# Antibody Fv design against a DUF2288 domain-containing protein

A histidine in a short helix marks this site on a DUF2288 domain-containing protein from Bacteriovoracales. Around it lie hydrophobic side chains and, farther along, a cluster of acidic ones. All structures and outcomes here are computed, with binding judged from modelled complexes instead of measurements.

Target (possibly a single domain): MSKELKDKLKEEIDQASWAMLEDHYKRGAVFLVNKVELEDVGVALATDDTQKVKLWLDNEELVKVDEPHQKEWEKTANEKNFKFLIIQPYVLIQLLN

Starting Fv: VH: QVQLVQSGAEVKKPGSSVKVSCEASGVTFKYEAFSWVRQAPGQGLEWMGGISLRLGTTNYAQKFQGRVTITADGLTSTVYMELSRLRSEDTAVYFCARNRGYYNDFRGAFAIWGQGTMVTVSA VL: DIQMTQSPSSLSASVGDRVTITCRASQSIDFMFNWYQQKPGKAPSLLIFSSSILASGVPSRFSGSGSGTDFTLTISSLQPEDFATYYCQQSAESPPTFGQGTKVEIK

Predicted complex (target, then binder):
Amino acid sequence: MSKELKDKLKEEIDQASWAMLEDHYKRGAVFLVNKVELEDVGVALATDDTQKVKLWLDNEELVKVDEPHQKEWEKTANEKNFKFLIIQPYVLIQLLN
Amino acid sequence: QVQLVQSGAEVKKPGSSVKVSCEASGVTFKYEAFSWVRQAPGQGLEWMGGISLRLGTTNYAQKFQGRVTITADGLTSTVYMELSRLRSEDTAVYFCARNRGYYNDFRGAFAIWGQGTMVTVSA
Amino acid sequence: DIQMTQSPSSLSASVGDRVTITCRASQSIDFMFNWYQQKPGKAPSLLIFSSSILASGVPSRFSGSGSGTDFTLTISSLQPEDFATYYCQQSAESPPTFGQGTKVEIK
């Protein structure tokens, strides 16, 4: 069950530039995923695993993108620096390197 | 890689039915949502209905309610659209399309499209 | 049903031109908004989803913006392969609805 969901979400992961994400940042929807796999955060959100999500927010594996991120990333706004996964209303991003 | 391959063109008489197939490959079929969109010659795009396999639901545009049936076969990864009581104005290209994303139902961004199936209805 | 109104319905442009197409929804649809490109005899292809995110493989000369009721597709420098019909589409409510299309033709 959750392996198949994880595989589905992995298929939905794609790459984006900051320019593509900026409007979603302005509405407060963009969250940075640090070292945890992007699709694992996706599964937790899709299945309402509030304990995992809370843990990641508390330990800063999952971070709401804010002004310091925006200022840094606009310097290369047109380069595809992120992979992303949308679990509405949220846009989850992760640095490609 | 994801592909949607549709059945071939059909010529039908008024009053009959047509059933178009759409075979999906390279997907986790049971988590997908599919829609049928048609396009009459020289006209725009018209959503007919959709099926969400994750939610186990179908939804039809009111214009087609009672004439359209959308079904799926998980064993063959195939979605079907059947349109009954055909009229000449049903002459169109019929497309199947797969929605992008997990939470999207059959309404949203149609990321992958079948090649289209021409259905011609004439006396 | 939510009506989607595109402007213009057609336009003529030269290779290298900046092209802008707009779409207005009859009510707010937040960011639940998509653009498609269709060439004659072909299926539509997804160009932009969630108002501003380019679909995989779409060149960076395409961009989208907007929220609520007013949305814009921009092609920064038109290329020969961009001569096509463009459709907007809302995904906020059932039934999903499309704009009437904008045909972009070579001048």

H: and L: mark the binder's heavy and light chains, numbered sequentially along each; unprefixed residues belong to the target. Each step mutates the template, meaning the best design so far.

## Step 1: L:Phe31Tyr + L:Met32Leu

L:Phe31Tyr + L:Met32Leu ranks better than the starting design and becomes the template. Both positions are in CDR-L1. The tyrosine keeps the phenylalanine's packing against His24 and Arg27 but leaves Asp23, while the leucine only grazes Gln88, where methionine packed. These reduced contacts do not explain the gain.

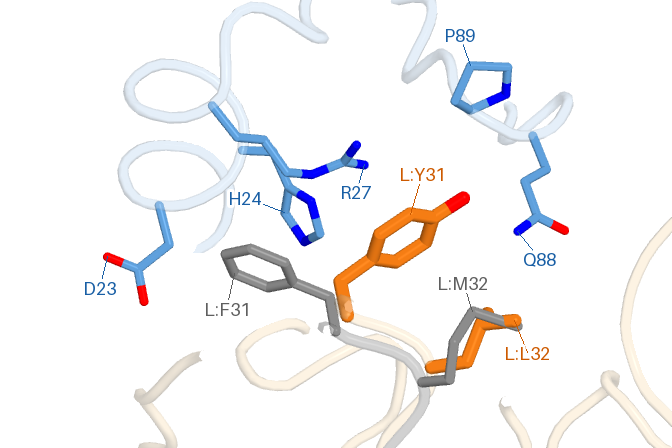
L:Phe31Tyr + L:Met32Leu near Asp23, His24, Arg27 and Gln88, with old side chains gray, new ones orange and target residues blue. The close-ups each come from a single predicted structure, whose polar contacts are dashed; a bond that most other predictions lack is treated as absent in the text.

## Step 2: H:Arg98Ser + L:Leu54Phe

With H:Arg98Ser + L:Leu54Phe, predicted affinity falls sharply, and no reliable complex emerges. In the template, H:Arg98 of CDR-H3 forms salt bridges with Glu11 and Glu12, despite the nearby positive Lys8, and L:Leu54 of CDR-L2 rests on Met20. Losing the charge is a plausible cause, though the bulkier phenylalanine may contribute.

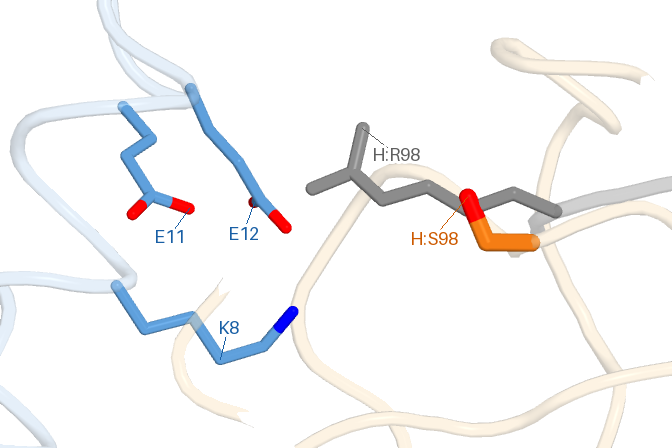
H:Arg98Ser with Lys8, Glu11 and Glu12.

## Step 3: H:Arg100Glu + H:Tyr102Asn

H:Arg100Glu + H:Tyr102Asn scores far below the template, leaving the binding mode uncertain. Within CDR-H3, the arginine hydrogen-bonds to the Glu12 backbone and the tyrosine packs against Leu9, Ala46 and Ile87. Glutamate could repel Glu12, and asparagine offers little hydrophobic surface, so either may be responsible.

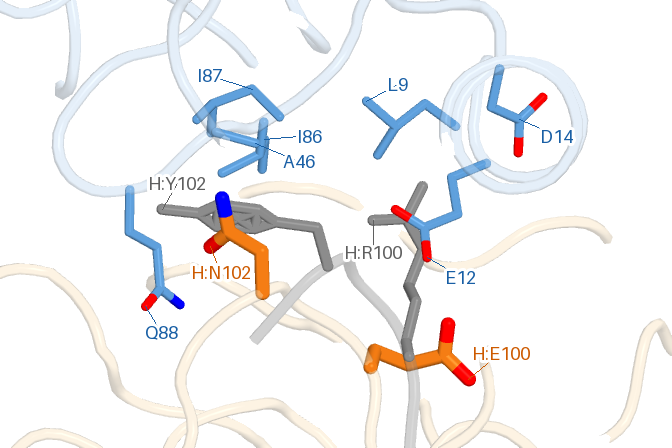
H:Arg100Glu + H:Tyr102Asn among Leu9, Glu12, Asp14, Ala46 and Ile87.

## Step 4: L:Leu32Asn + L:Ser52Asn

L:Leu32Asn + L:Ser52Asn is expected to be a much weaker binder, and its placement is unresolved. L:Leu32 hardly reaches Gln88, whereas L:Ser52 in CDR-L2 hydrogen-bonds to the Met20 backbone. Asparagine may not reproduce the hydroxyl's geometry, although a change in CDR-L1 shape is also possible.

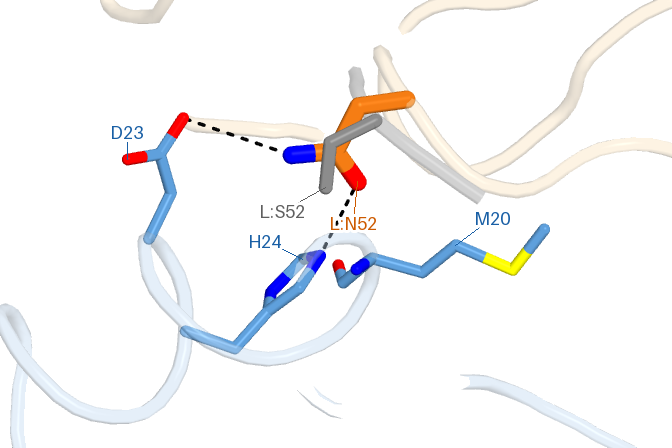
L:Ser52Asn beside Met20, Asp23 and His24.

## Step 5: H:Arg100Tyr + L:Ser52His

H:Arg100Tyr + L:Ser52His ranks far worse and gives no dependable model. Rings replace the side chains that hydrogen-bond to the backbones of Glu12 and Met20. Tyrosine removes a positive charge beside an acidic patch, and histidine may crowd the serine's space; their effects cannot be separated.

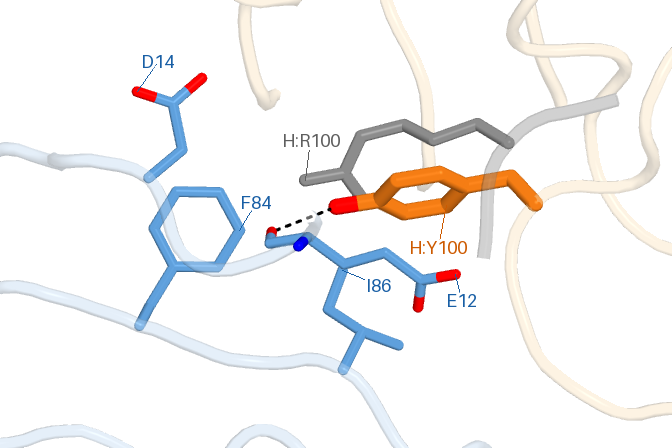
H:Arg100Tyr with Glu12, Asp14, Phe84 and Ile86.

## Step 6: L:Asp30His + L:Tyr31Glu

L:Asp30His + L:Tyr31Glu is predicted to be very harmful, with no trustworthy docking. L:Asp30 has no steady target contact, which points suspicion at the ring lying against His24 and Arg27. Glutamate might pair with Arg27 in principle, but it cannot supply that flat packing surface.

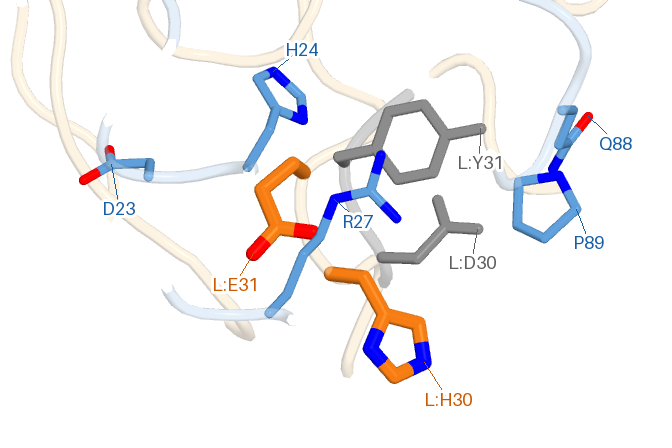
L:Asp30His + L:Tyr31Glu, overlaid on the template's pose, near Asp23, His24 and Arg27.

## Step 7: L:Tyr31Trp + L:Ser56Arg

L:Tyr31Trp + L:Ser56Arg scores level with the template, which is kept. Tryptophan retains His24 and Arg27 and extends to Ile86, Gln88 and Pro89. In CDR-L2, arginine forms a salt bridge with Asp14, which serine only brushed. A larger ring appears to fit, but the added contacts bring no net predicted gain.

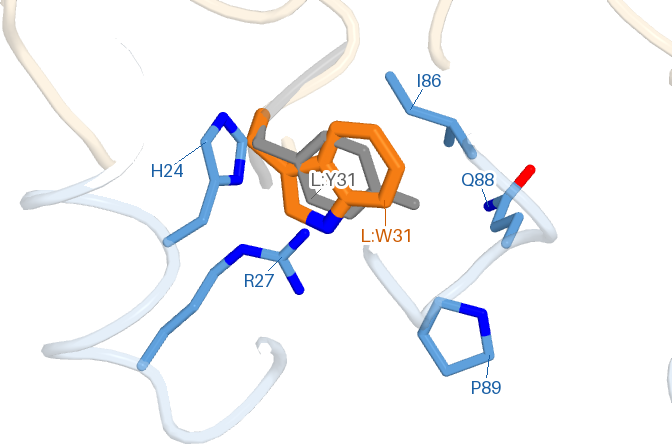
L:Tyr31Trp with His24, Arg27, Ile86, Gln88 and Pro89.

## Step 8: H:Thr28Pro + L:Tyr31Asn

Predicted affinity drops steeply with H:Thr28Pro + L:Tyr31Asn, and the complex is poorly defined. H:Thr28 in CDR-H1 only skims Glu11, though proline could distort its loop. Asparagine removes the ring from His24 and Arg27, a loss shared with step 6 and perhaps the common cause.

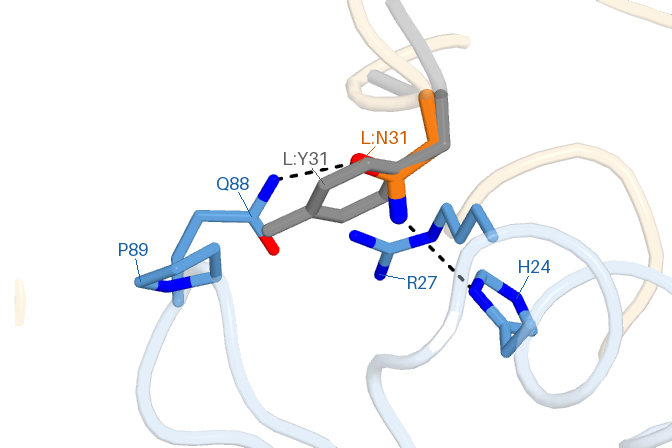
L:Tyr31Asn facing His24, Arg27, Gln88 and Pro89.

## Step 9: H:Tyr31Ser + H:Arg100Lys

H:Tyr31Ser + H:Arg100Lys is predicted to be harmless but no improvement, so the template stays. In CDR-H1, the tyrosine hydrogen-bonds to the Met1 backbone and packs on Glu4 and Lys8; serine keeps only faint contact with the latter pair. Lysine trades arginine's bond to the Glu12 backbone for a salt bridge with that residue. The ring seems dispensable, unless lysine offsets its loss.

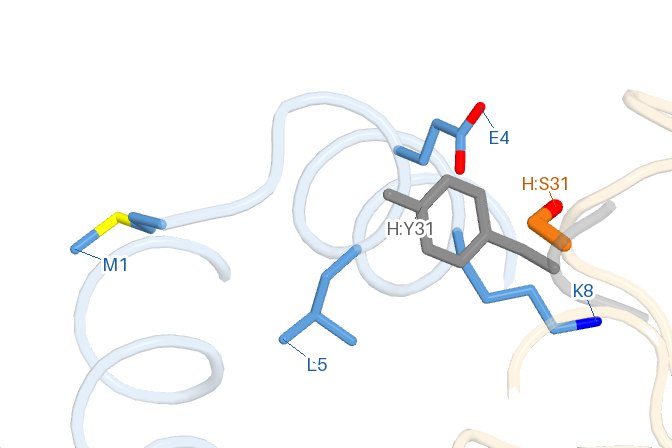
H:Tyr31Ser with Met1, Glu4, Leu5 and Lys8.

## Step 10: H:Arg100Leu + H:Tyr102Phe

H:Arg100Leu + H:Tyr102Phe ranks well below the template, with no settled pose. Phenylalanine keeps a ring that could still pack on Leu9, Ala46 and Ile87. Leucine offers Glu12 neither charge nor a side-chain hydrogen bond, making it the likelier culprit.

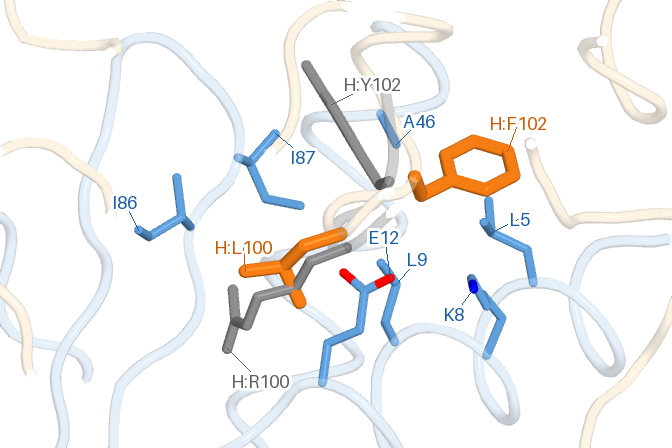
H:Arg100Leu + H:Tyr102Phe near Leu9, Glu12, Ala46 and Ile87.

## Step 11: H:Arg100Leu + L:Ala92Gly

H:Arg100Leu + L:Ala92Gly is expected to bind far more weakly and cannot be placed reliably. L:Ala92 in CDR-L3 makes no lasting target contact. With leucine recurring beside a different partner, the results suggest that position H:100 needs a positive charge facing Glu12.

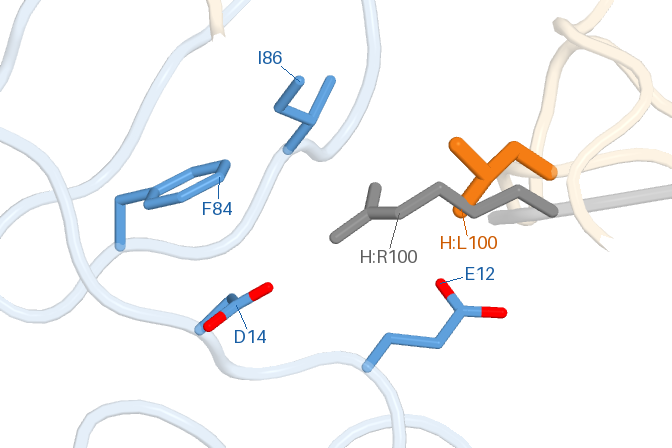
H:Arg100Leu with Glu12, Asp14, Phe84 and Ile86.

## Step 12: H:Arg98Glu + L:Tyr31His

H:Arg98Glu + L:Tyr31His scores far below the template, and the modelled arrangement is unreliable. Glutamate puts a negative charge where arginine bridged Glu11 and Glu12. Histidine offers His24 and Arg27 a smaller, more polar ring. Repulsion could suffice, so histidine's own effect remains open.

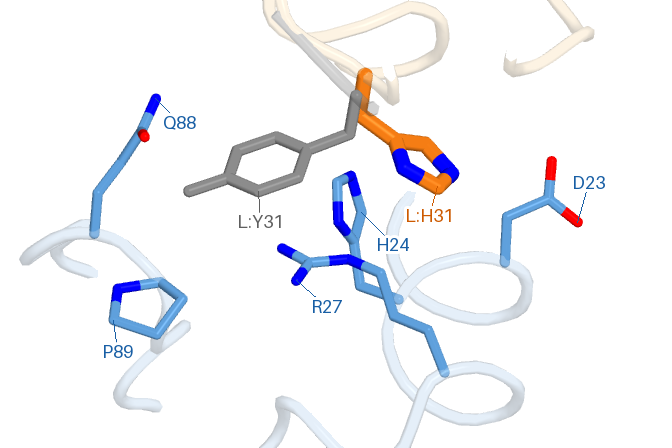
L:Tyr31His beside Asp23, His24 and Arg27.

## Step 13: H:Tyr31Ser + L:Ile53Asp

H:Tyr31Ser + L:Ile53Asp is predicted to be severely harmful and yields no credible complex. The serine was tolerated in step 9, which implicates the aspartate. L:Ile53 in CDR-L2 packs against Met20, His24 and Phe84, a largely nonpolar patch where burying a charge would probably be costly.

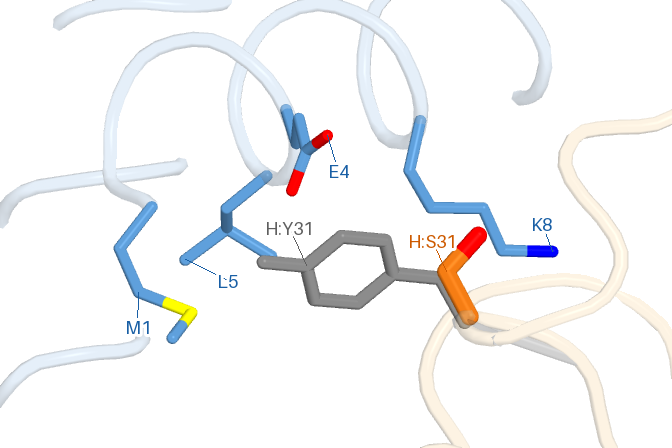
H:Tyr31Ser, overlaid on the template's pose, with Met1, Glu4, Leu5 and Lys8.

## Step 14: L:Ser52Thr + L:Ile53Leu

Predicted affinity rises with L:Ser52Thr + L:Ile53Leu, and both mutations enter the template. Threonine keeps the hydrogen bond to the Met20 backbone, adds packing on Met20 and hydrogen-bonds to His24. Leucine retains Met20 and Phe84 while exchanging His24 for Ile86. L:Ser56 also gains a backbone hydrogen bond with Asp14. Together, these conservative changes probably refine the fit.

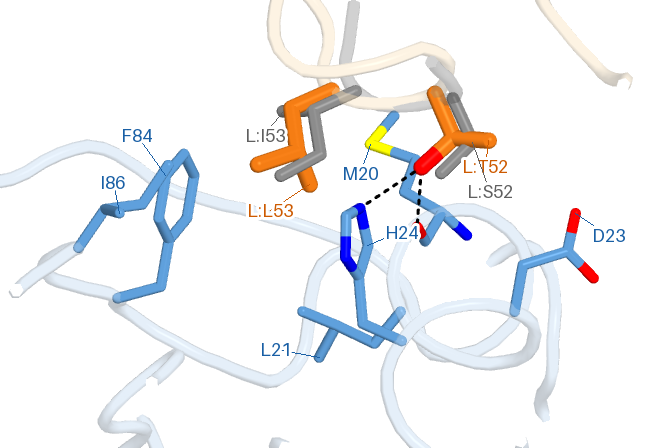
L:Ser52Thr + L:Ile53Leu among Met20, His24, Phe84 and Ile86.

## Step 15: H:Arg100Lys + L:Glu93Ser

H:Arg100Lys + L:Glu93Ser ranks about even with the template and is not adopted. Here the arginine has both a salt bridge to Glu12 and a hydrogen bond to its backbone; lysine keeps just the salt bridge. Neither residue at L:93 in CDR-L3 steadily contacts the target. As in step 9, preserving the charge seems sufficient.

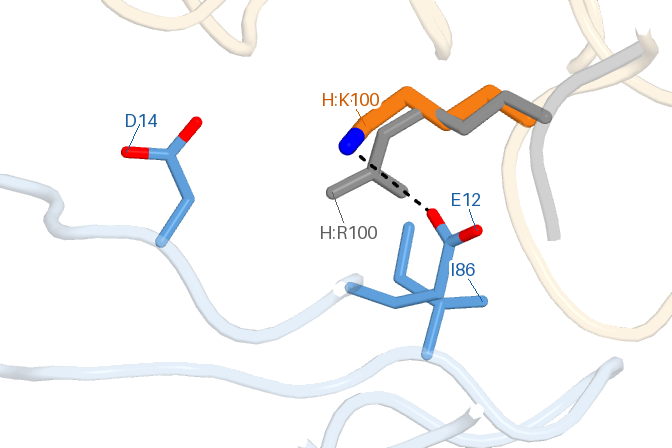
H:Arg100Lys with Glu12, Asp14 and Ile86.

## Step 16: H:Arg100Lys + L:Leu54Gln

H:Arg100Lys + L:Leu54Gln scores above the template and replaces it. Lysine again gives up the backbone bond but now bridges both Glu12 and Asp14. Glutamine maintains leucine's packing on Met20 and adds a hydrogen bond to Lys80. Elsewhere, H:Thr28 gains packing on Glu4 and H:Glu32 on Lys8, while L:Ser56 loses its bond with Asp14. Earlier lysine variants made no net difference, hinting at a role for glutamine, but neither mutation is tested alone.

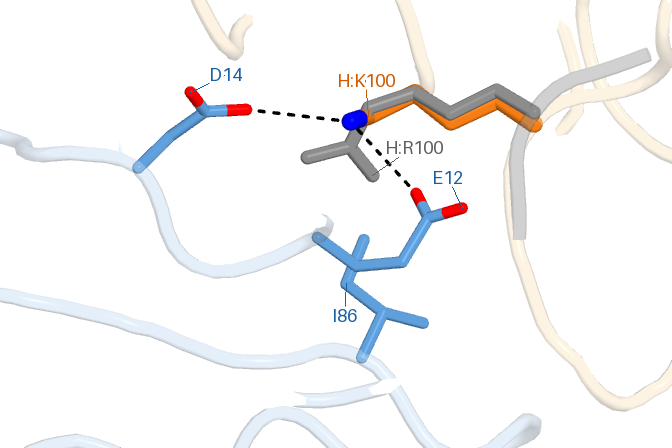
H:Arg100Lys facing Glu12, Asp14 and Ile86.

## Final design

The best design comes from step 16 and carries H:Arg100Lys + L:Phe31Tyr + L:Met32Leu + L:Ser52Thr + L:Ile53Leu + L:Leu54Gln. It ranks far better than the start, and its interface is predicted with confidence.

Final Fv: VH: QVQLVQSGAEVKKPGSSVKVSCEASGVTFKYEAFSWVRQAPGQGLEWMGGISLRLGTTNYAQKFQGRVTITADGLTSTVYMELSRLRSEDTAVYFCARNKGYYNDFRGAFAIWGQGTMVTVSA VL: DIQMTQSPSSLSASVGDRVTITCRASQSIDYLFNWYQQKPGKAPSLLIFSSTLQASGVPSRFSGSGSGTDFTLTISSLQPEDFATYYCQQSAESPPTFGQGTKVEIK

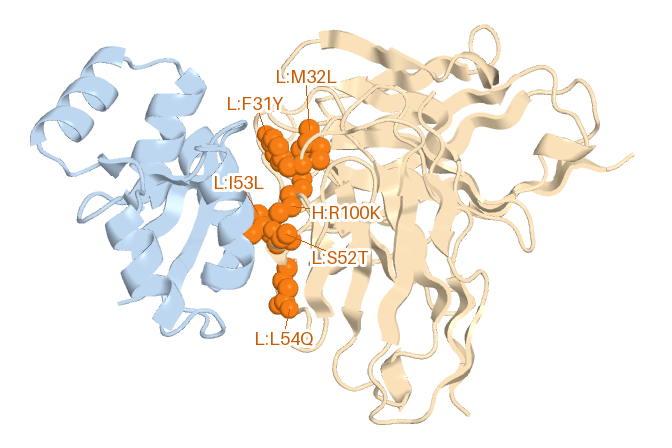
The final complex, with the target pale blue, the binder pale orange and side chains that differ from the start as orange spheres.

## What this target wants

The predictions favor positive side chains facing Glu11, Glu12 and Asp14: arginine at H:98, and lysine or arginine at H:100. Alongside them, H:Tyr102 covers Leu5, Leu9 and Ala46. H:Lys30 and H:Glu32, never mutated, pair with Glu4 and Lys8.

On the light chain, they favor a large aromatic at L:31 against His24 and Arg27, a small hydroxyl side chain at L:52 for the Met20 backbone, and an aliphatic one at L:53, which joins L:Phe49 over Phe84 and Ile86. Glutamine suits L:54, where it can touch Met20 and reach Lys80.

The models argue against neutral or acidic residues at H:98 and H:100, smaller polar ones at L:31, asparagine or histidine at L:52, and aspartate at L:53. Because every mutation comes paired with another, these preferences remain inferences.